# Minibinder variants against a cyclic nucleotide-binding domain-containing protein

The target is a cyclic nucleotide-binding domain-containing protein from Pseudomonadota.

Target sequence: MTRLIINSFIYSAALLMIPLEKIIVLNKVPLFAMLKTEDLHMISTIATEEAYEGGHVLFYEGDIGDKLFIIVSGAVTILKNKDGVEVPLITLKENEILGELALFDAETRTATARCTGPCTFLVIERNDIEQLAHEYPAIAFGFIKALMSRMRGMINNKK

Starting binder: MRELTEEEKRKIRQAARELRELAKAMRETGGRVSQELINRKGDEAVNFMVKNNITVEEAAVVLQ

This is the structural model for those sequences.
Amino acid sequence: MTRLIINSFIYSAALLMIPLEKIIVLNKVPLFAMLKTEDLHMISTIATEEAYEGGHVLFYEGDIGDKLFIIVSGAVTILKNKDGVEVPLITLKENEILGELALFDAETRTATARCTGPCTFLVIERNDIEQLAHEYPAIAFGFIKALMSRMRGMINNKK
Amino acid sequence: MRELTEEEKRKIRQAARELRELAKAMRETGGRVSQELINRKGDEAVNFMVKNNITVEEAAVVLQ
Repeated sequence: MTRLIINSFIYSAALLMIPLEKIIVLNKVPLFAMLKTEDLHMISTIATEEAYEGGHVLFYEGDIGDKLFIIVSGAVTILKNKDGVEVPLITLKENEILGELALFDAETRTATARCTGPCTFLVIERNDIEQLAHEYPAIAFGFIKALMSRMRGMINNKK
Repeated sequence: MRELTEEEKRKIRQAARELRELAKAMRETGGRVSQELINRKGDEAVNFMVKNNITVEEAAVVLQ
């Protein structure tokens, strides 16, 4: 109980980002990079802040995914269960995104995500961003452009 | 990316300062300063950027 209260207090006191700061962080993320400033601002209004100590698990492999996380500070290790043993796959760092599959797909988490040290995040719920994209289709088109740009890059880098 | 005028830089810095003051007030009053007010002041800053063709990247440089 004490740990939960302390984390809640630290989260609340340490992370009140202003809209301009959220927009600047969002603009660095490739998925959002094709959006206009006005669209980034709308996303910033549904983005909330979360902070956790090292060792905290954001989600486990198999969980239902309903949020995405943008790393504002710190690092997150992605782990996968292989024959009963957690195996680290990659460590993500500032301005990288995790859990974005939850935006477009109601499938379960494909890996476990653990904070390696203290981390802060912008967090966006799937339902909120779906509602924005429904109301403002330009947001959905921006996501499509960003994904197509990523796909083109992957094709050009295959050898 | 263009260099912003000194007036544009000053307005961006002022908007950020006003927003930080409101965010501090919200924290200190337990929410009596509403998130809606902070959002509306954010709208004003974004509208200024759009009207003056200031990109997010350009504003970020000013606020570093």

Every structure and binding outcome here is a computed prediction, with no measured affinity behind it.

## G42D

Q: Gly42, in binder helix 2, only grazes target Pro19 and His41. What does an aspartate do here?

A: Predicted binding is reduced, so Gly42 stays. Asp42 meets Pro19 and hydrogen-bonds to His41, but binder Leu19 loses target Pro19 and Leu20, and binder Ile38 also loses Pro19. The added side chain probably disturbs neighboring packing.

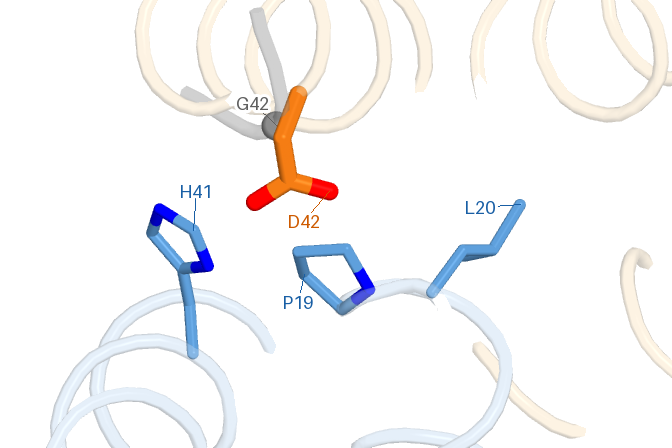
G42D beside target Pro19, Leu20 and His41, with the old residue gray, the new one orange and target residues blue. Throughout, dashed lines are the polar contacts of just the one model drawn; only those that persist from model to model count as bonds in the text.

## N39D

Q: Binder Asn39, in helix 2, lightly brushes target His41 and Thr45. Does making it an aspartate matter?

A: Predicted binding is essentially unchanged, and the mutation is dropped. Asp39 holds no lasting target contact, which may explain why its charge matters little.

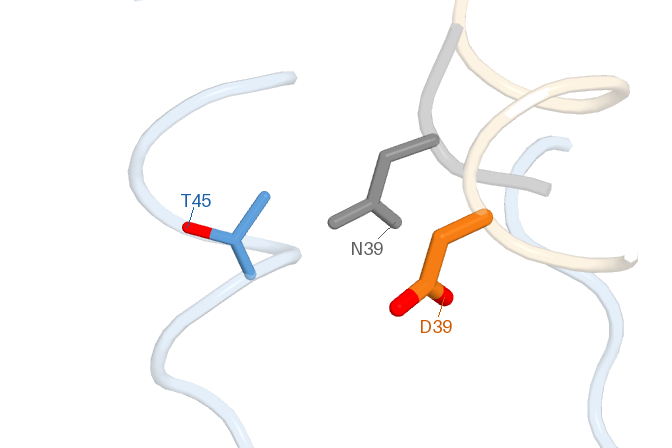
N39D near target Thr45.

## L63H

Q: Leu63, in binder helix 3, rests against target Leu20. How does histidine compare?

A: This variant is predicted to bind far worse, and Leu63 remains. His63 reaches target Leu20 and Ile24, but binder Leu19 and Ala45 both lose Leu20. A polar ring seems to upset this hydrophobic cluster.

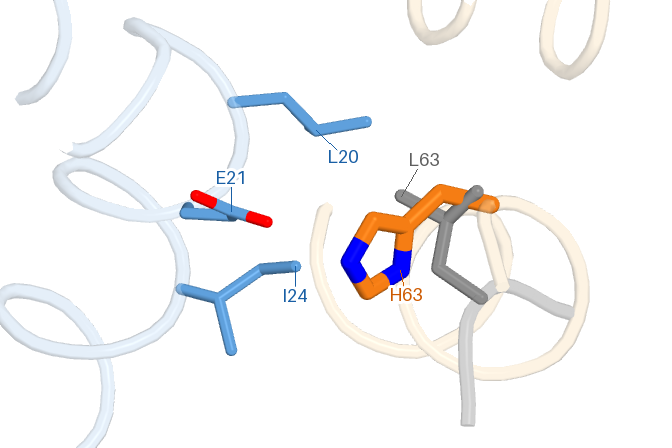
L63H with target Leu20, Glu21 and Ile24.

## R27V

Q: Arg27, in binder helix 1, makes only glancing contact with target Ala13 and Leu16. What happens with valine?

A: Predicted binding is improved, and R27V joins the best design so far. Val27 settles against Ala13. This largely nonpolar patch likely suits a hydrophobic side chain better than a charged one.

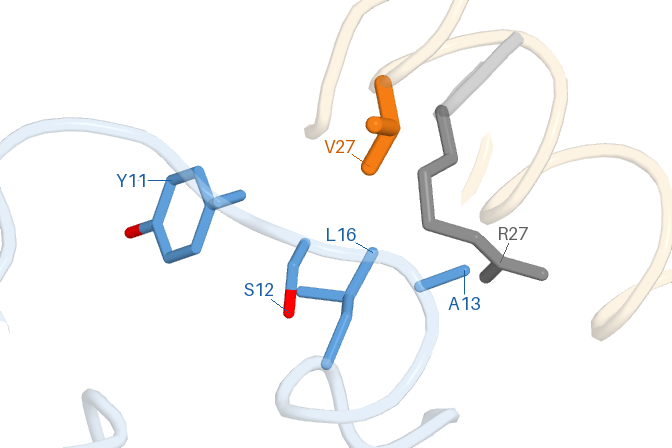
R27V with target Tyr11, Ser12, Ala13 and Leu16.

## A60L

Q: Binder Ala60, in helix 3, sits against target Ile24. What follows from enlarging it to leucine?

A: By the model, the variant is far less likely to bind, so Ala60 is retained. No reliable bound arrangement emerges, leaving the new contacts unknown. Leucine may simply be too large for the space beside Ile24.

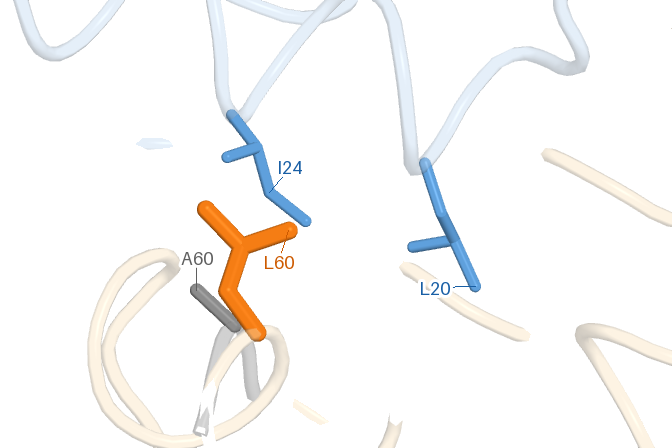
A60L laid onto the earlier design's pose, with target Leu20 and Ile24.

## E57Q

Q: Glu57, in binder helix 3, hydrogen-bonds to target Asn27. How does its neutral counterpart, glutamine, fare?

A: The mutation is expected to reduce affinity and is left out. Gln57 hardly reaches Asn27, and the hydrogen bond is gone. The charged carboxylate is probably the better acceptor for the asparagine's amide.

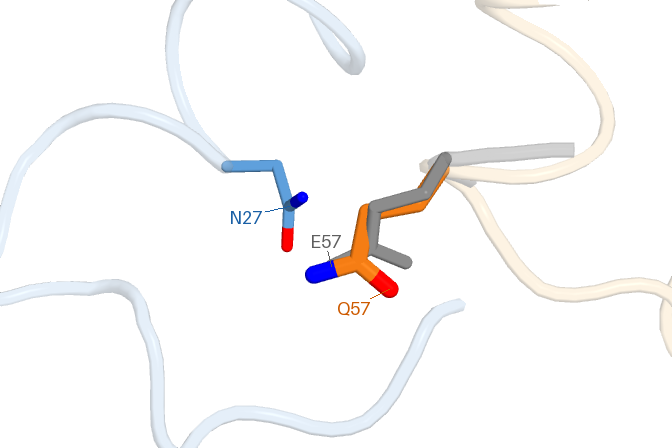
E57Q beside target Asn27.

## N39Y

Q: In the best design so far, binder Asn39 has a backbone hydrogen bond with target His41 and lies against Thr45. What does tyrosine change?

A: Predicted binding is greatly reduced, and Asn39 stays. Tyr39 keeps the Thr45 contact and hydrogen-bonds to that residue's backbone, but the His41 bond disappears, and binder Ala23 and Met26 lose target Leu16. The bulky ring may shift the binder enough to loosen helix 1.

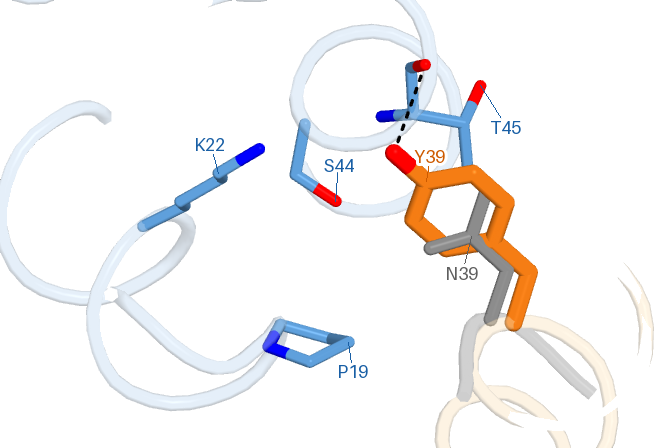
N39Y with target Pro19, Lys22, Ser44 and Thr45.

## D43L

Q: Binder Asp43, in helix 2, hydrogen-bonds to target His41, with a backbone bond as well. What if it becomes leucine?

A: The variant is predicted to bind better, so D43L is carried forward alongside R27V. Leu43 trades the hydrogen bonds for packing against His41. Burying a carboxylate means stripping away its water, a cost those bonds may not have repaid.

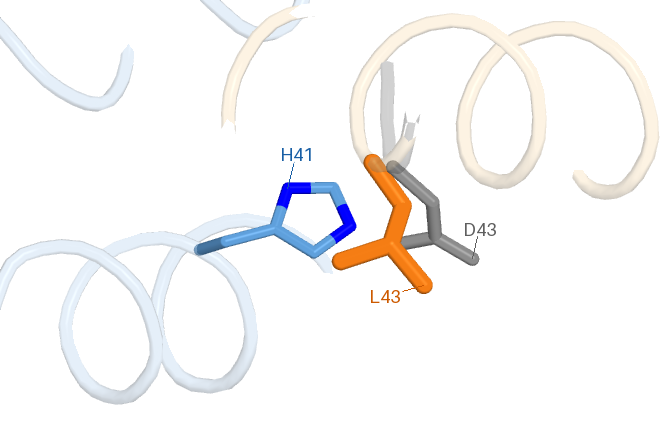
D43L beside target His41.

## V27F

Q: Binder Val27 now contacts target Phe9 and Ala13. Does phenylalanine make a difference?

A: Predicted binding stays about level, and valine remains. Phe27 lies against target Tyr11, Ser12 and Ala13, while binder Glu57 loses its hydrogen bond to target Asn27. The gains and losses may cancel.

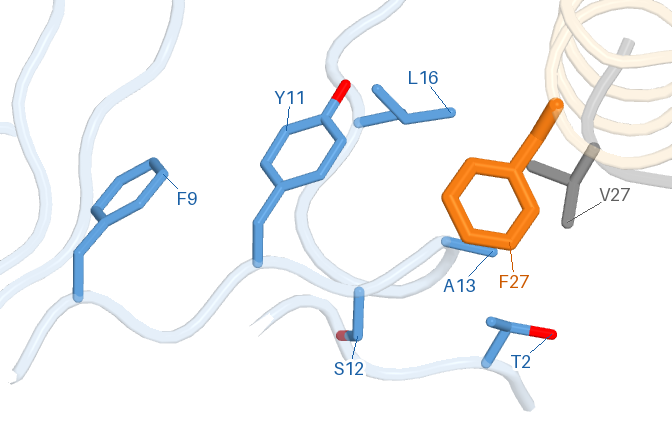
V27F with target Thr2, Phe9, Tyr11, Ser12, Ala13 and Leu16.

## L19F

Q: Leu19, in binder helix 1, nestles among target Ile18, Pro19 and Leu20. What is the effect of phenylalanine here?

A: A large loss of affinity is expected, so Leu19 is kept. Phe19 still touches Ile18 and Pro19 but misses Leu20. A flat, rigid ring apparently cannot follow this surface as branched leucine does.

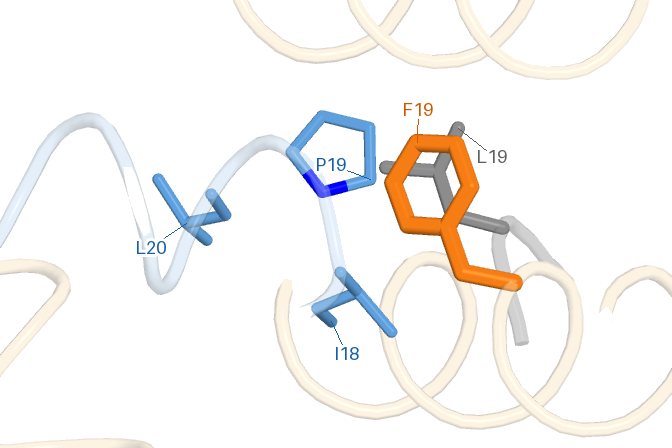
L19F with target Ile18, Pro19 and Leu20.

## N39D alongside R27V and D43L

Q: Binder Asn39 now has its backbone hydrogen bond with target His41 and its contact with Thr45. How does aspartate do in this setting?

A: Predicted binding is again about the same, and the mutation is not adopted. Asp39 preserves both interactions, probably because it is nearly the same shape as asparagine.

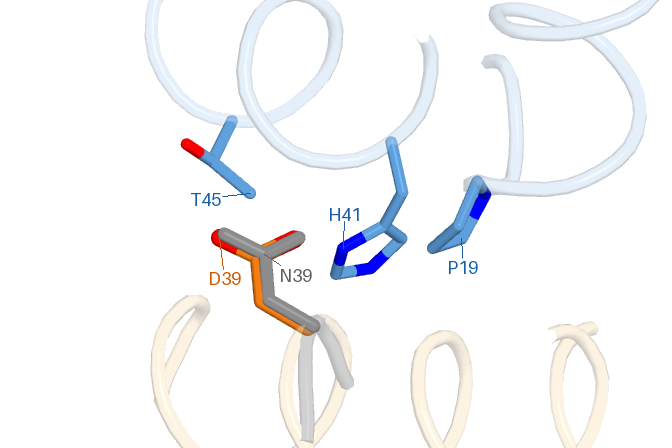
N39D with target Pro19, His41 and Thr45.

## A16Y

Q: Ala16, in binder helix 1, is only just in reach of target Ile18 and Leu20. What does tyrosine do?

A: The model finds the variant about as likely to bind, so Ala16 stays. Tyr16 leans on target Ile18 and Glu21 and hydrogen-bonds to the latter. Binder Leu63 loses target Leu20, however, possibly offsetting the gain.

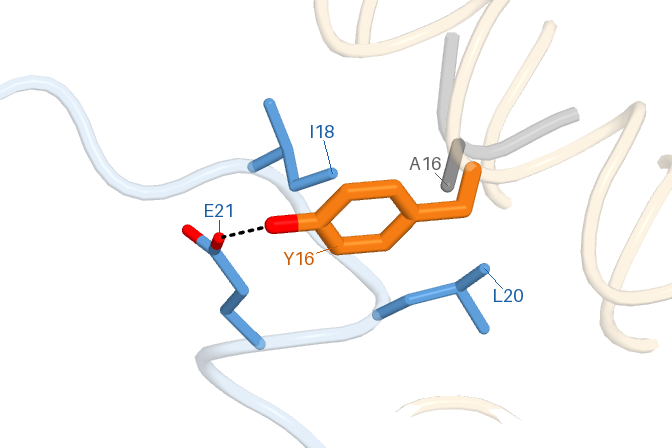
A16Y with target Ile18, Leu20 and Glu21.

## V27M

Q: Binder Val27 touches target Phe9 and Ala13. How does flexible methionine compare?

A: Expected affinity hardly moves, and valine is retained. Met27 contacts target Leu16 instead. Since valine, phenylalanine and methionine fare alike, nonpolar character seems to count for more than shape here.

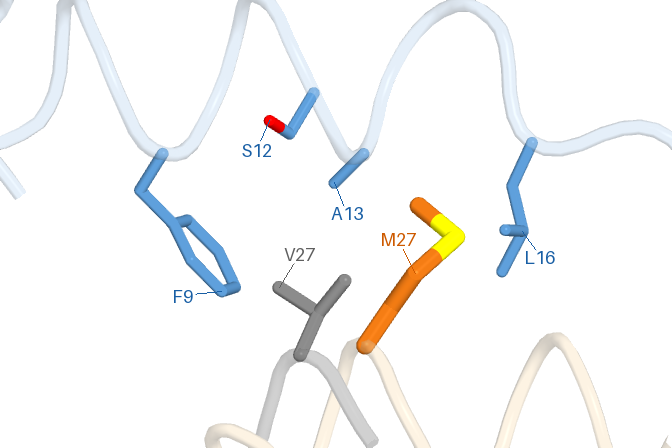
V27M with target Phe9, Ser12, Ala13 and Leu16.

## G42A

Q: Binder Gly42 still skims target Pro19 and His41. What comes of alanine's added methyl group?

A: Predicted binding is effectively unchanged, so glycine stays. Ala42 rests on Pro19, but binder Asn39 loses its backbone bond with His41, and binder Val46 loses target Glu38. The site seems to tolerate a methyl more easily than the larger, charged aspartate.

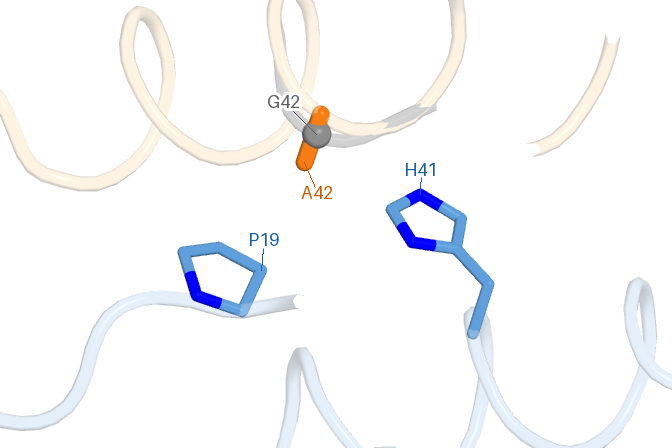
G42A with target Pro19 and His41.

## I38Y

Q: Ile38, in binder helix 2, presses against target Pro19. What happens with tyrosine?

A: The variant is predicted to bind far worse and is set aside. Tyr38 keeps Pro19 and hydrogen-bonds to the backbone of target Met17. Meanwhile binder Leu19 loses target Leu20, and binder Asn39 loses target His41 and Thr45. Accommodating the ring probably pulls these contacts apart.

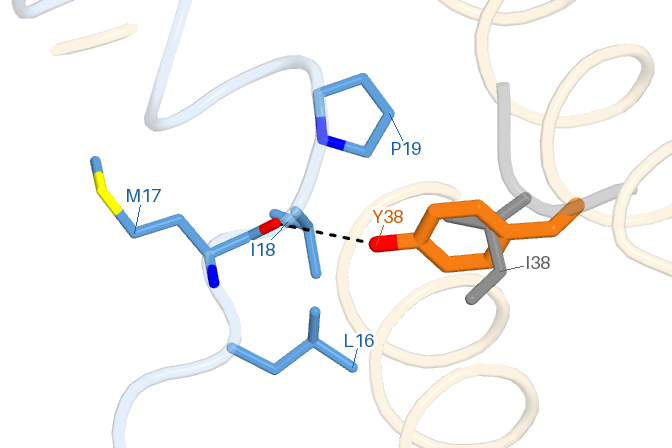
I38Y with target Leu16, Met17, Ile18 and Pro19.

## V50K

Q: Binder Val50, in helix 2, lies against target Glu38. What does a positively charged lysine do?

A: There is little change in predicted binding, and Val50 remains. Lys50 forms a salt bridge with Glu38, which may be worth no more than the packing it replaces, since water competes for charged groups.

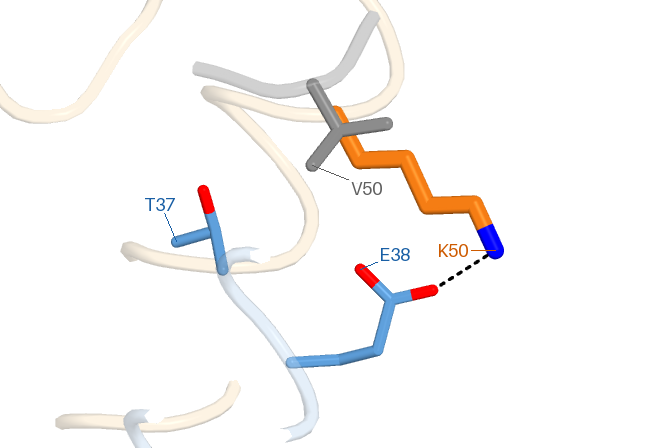
V50K with target Thr37 and Glu38.

## The final design: R27V and D43L

The best design overall carries R27V and D43L and is predicted to bind far better than the starting binder.

Final binder: MRELTEEEKRKIRQAARELRELAKAMVETGGRVSQELINRKGLEAVNFMVKNNITVEEAAVVLQ

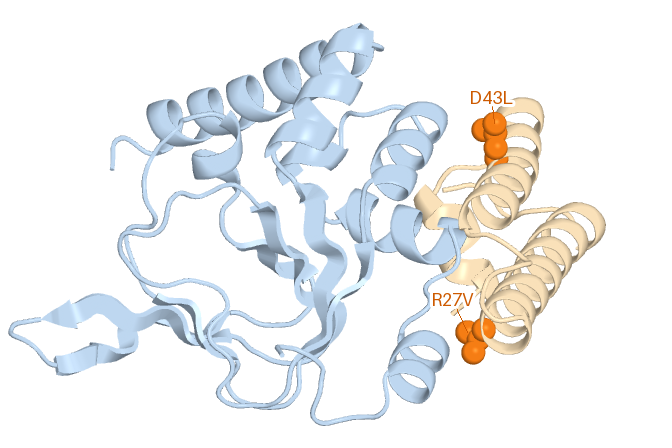
The whole final complex, with the target pale blue, the binder pale orange and the R27V and D43L side chains as orange spheres.

## What this target wants from a binder

The predictions favor closely fitted nonpolar side chains around target Ile18, Pro19, Leu20 and Ile24. On the binder, that means leucine at 19 and 63, isoleucine at 38 and a small alanine at 60. Binder Ala23, Met26, Ala45, Val46 and Val56 add packing, and Arg20 forms a salt bridge with target Glu21, although no variant tests these positions.

The model also prefers a hydrophobic residue at binder position 27, leucine over aspartate at 43 against target His41, and glutamate over glutamine at 57 to pair with target Asn27. It tolerates A16Y, N39D, G42A and V50K without rewarding them.

The predictions disfavor the aromatic replacements at binder positions 19, 38, 39 and 63, extra bulk at 60 and aspartate at 42. In these variants, a new hydrogen bond brings no predicted gain when packing on target Leu16 or Leu20 is lost along with it.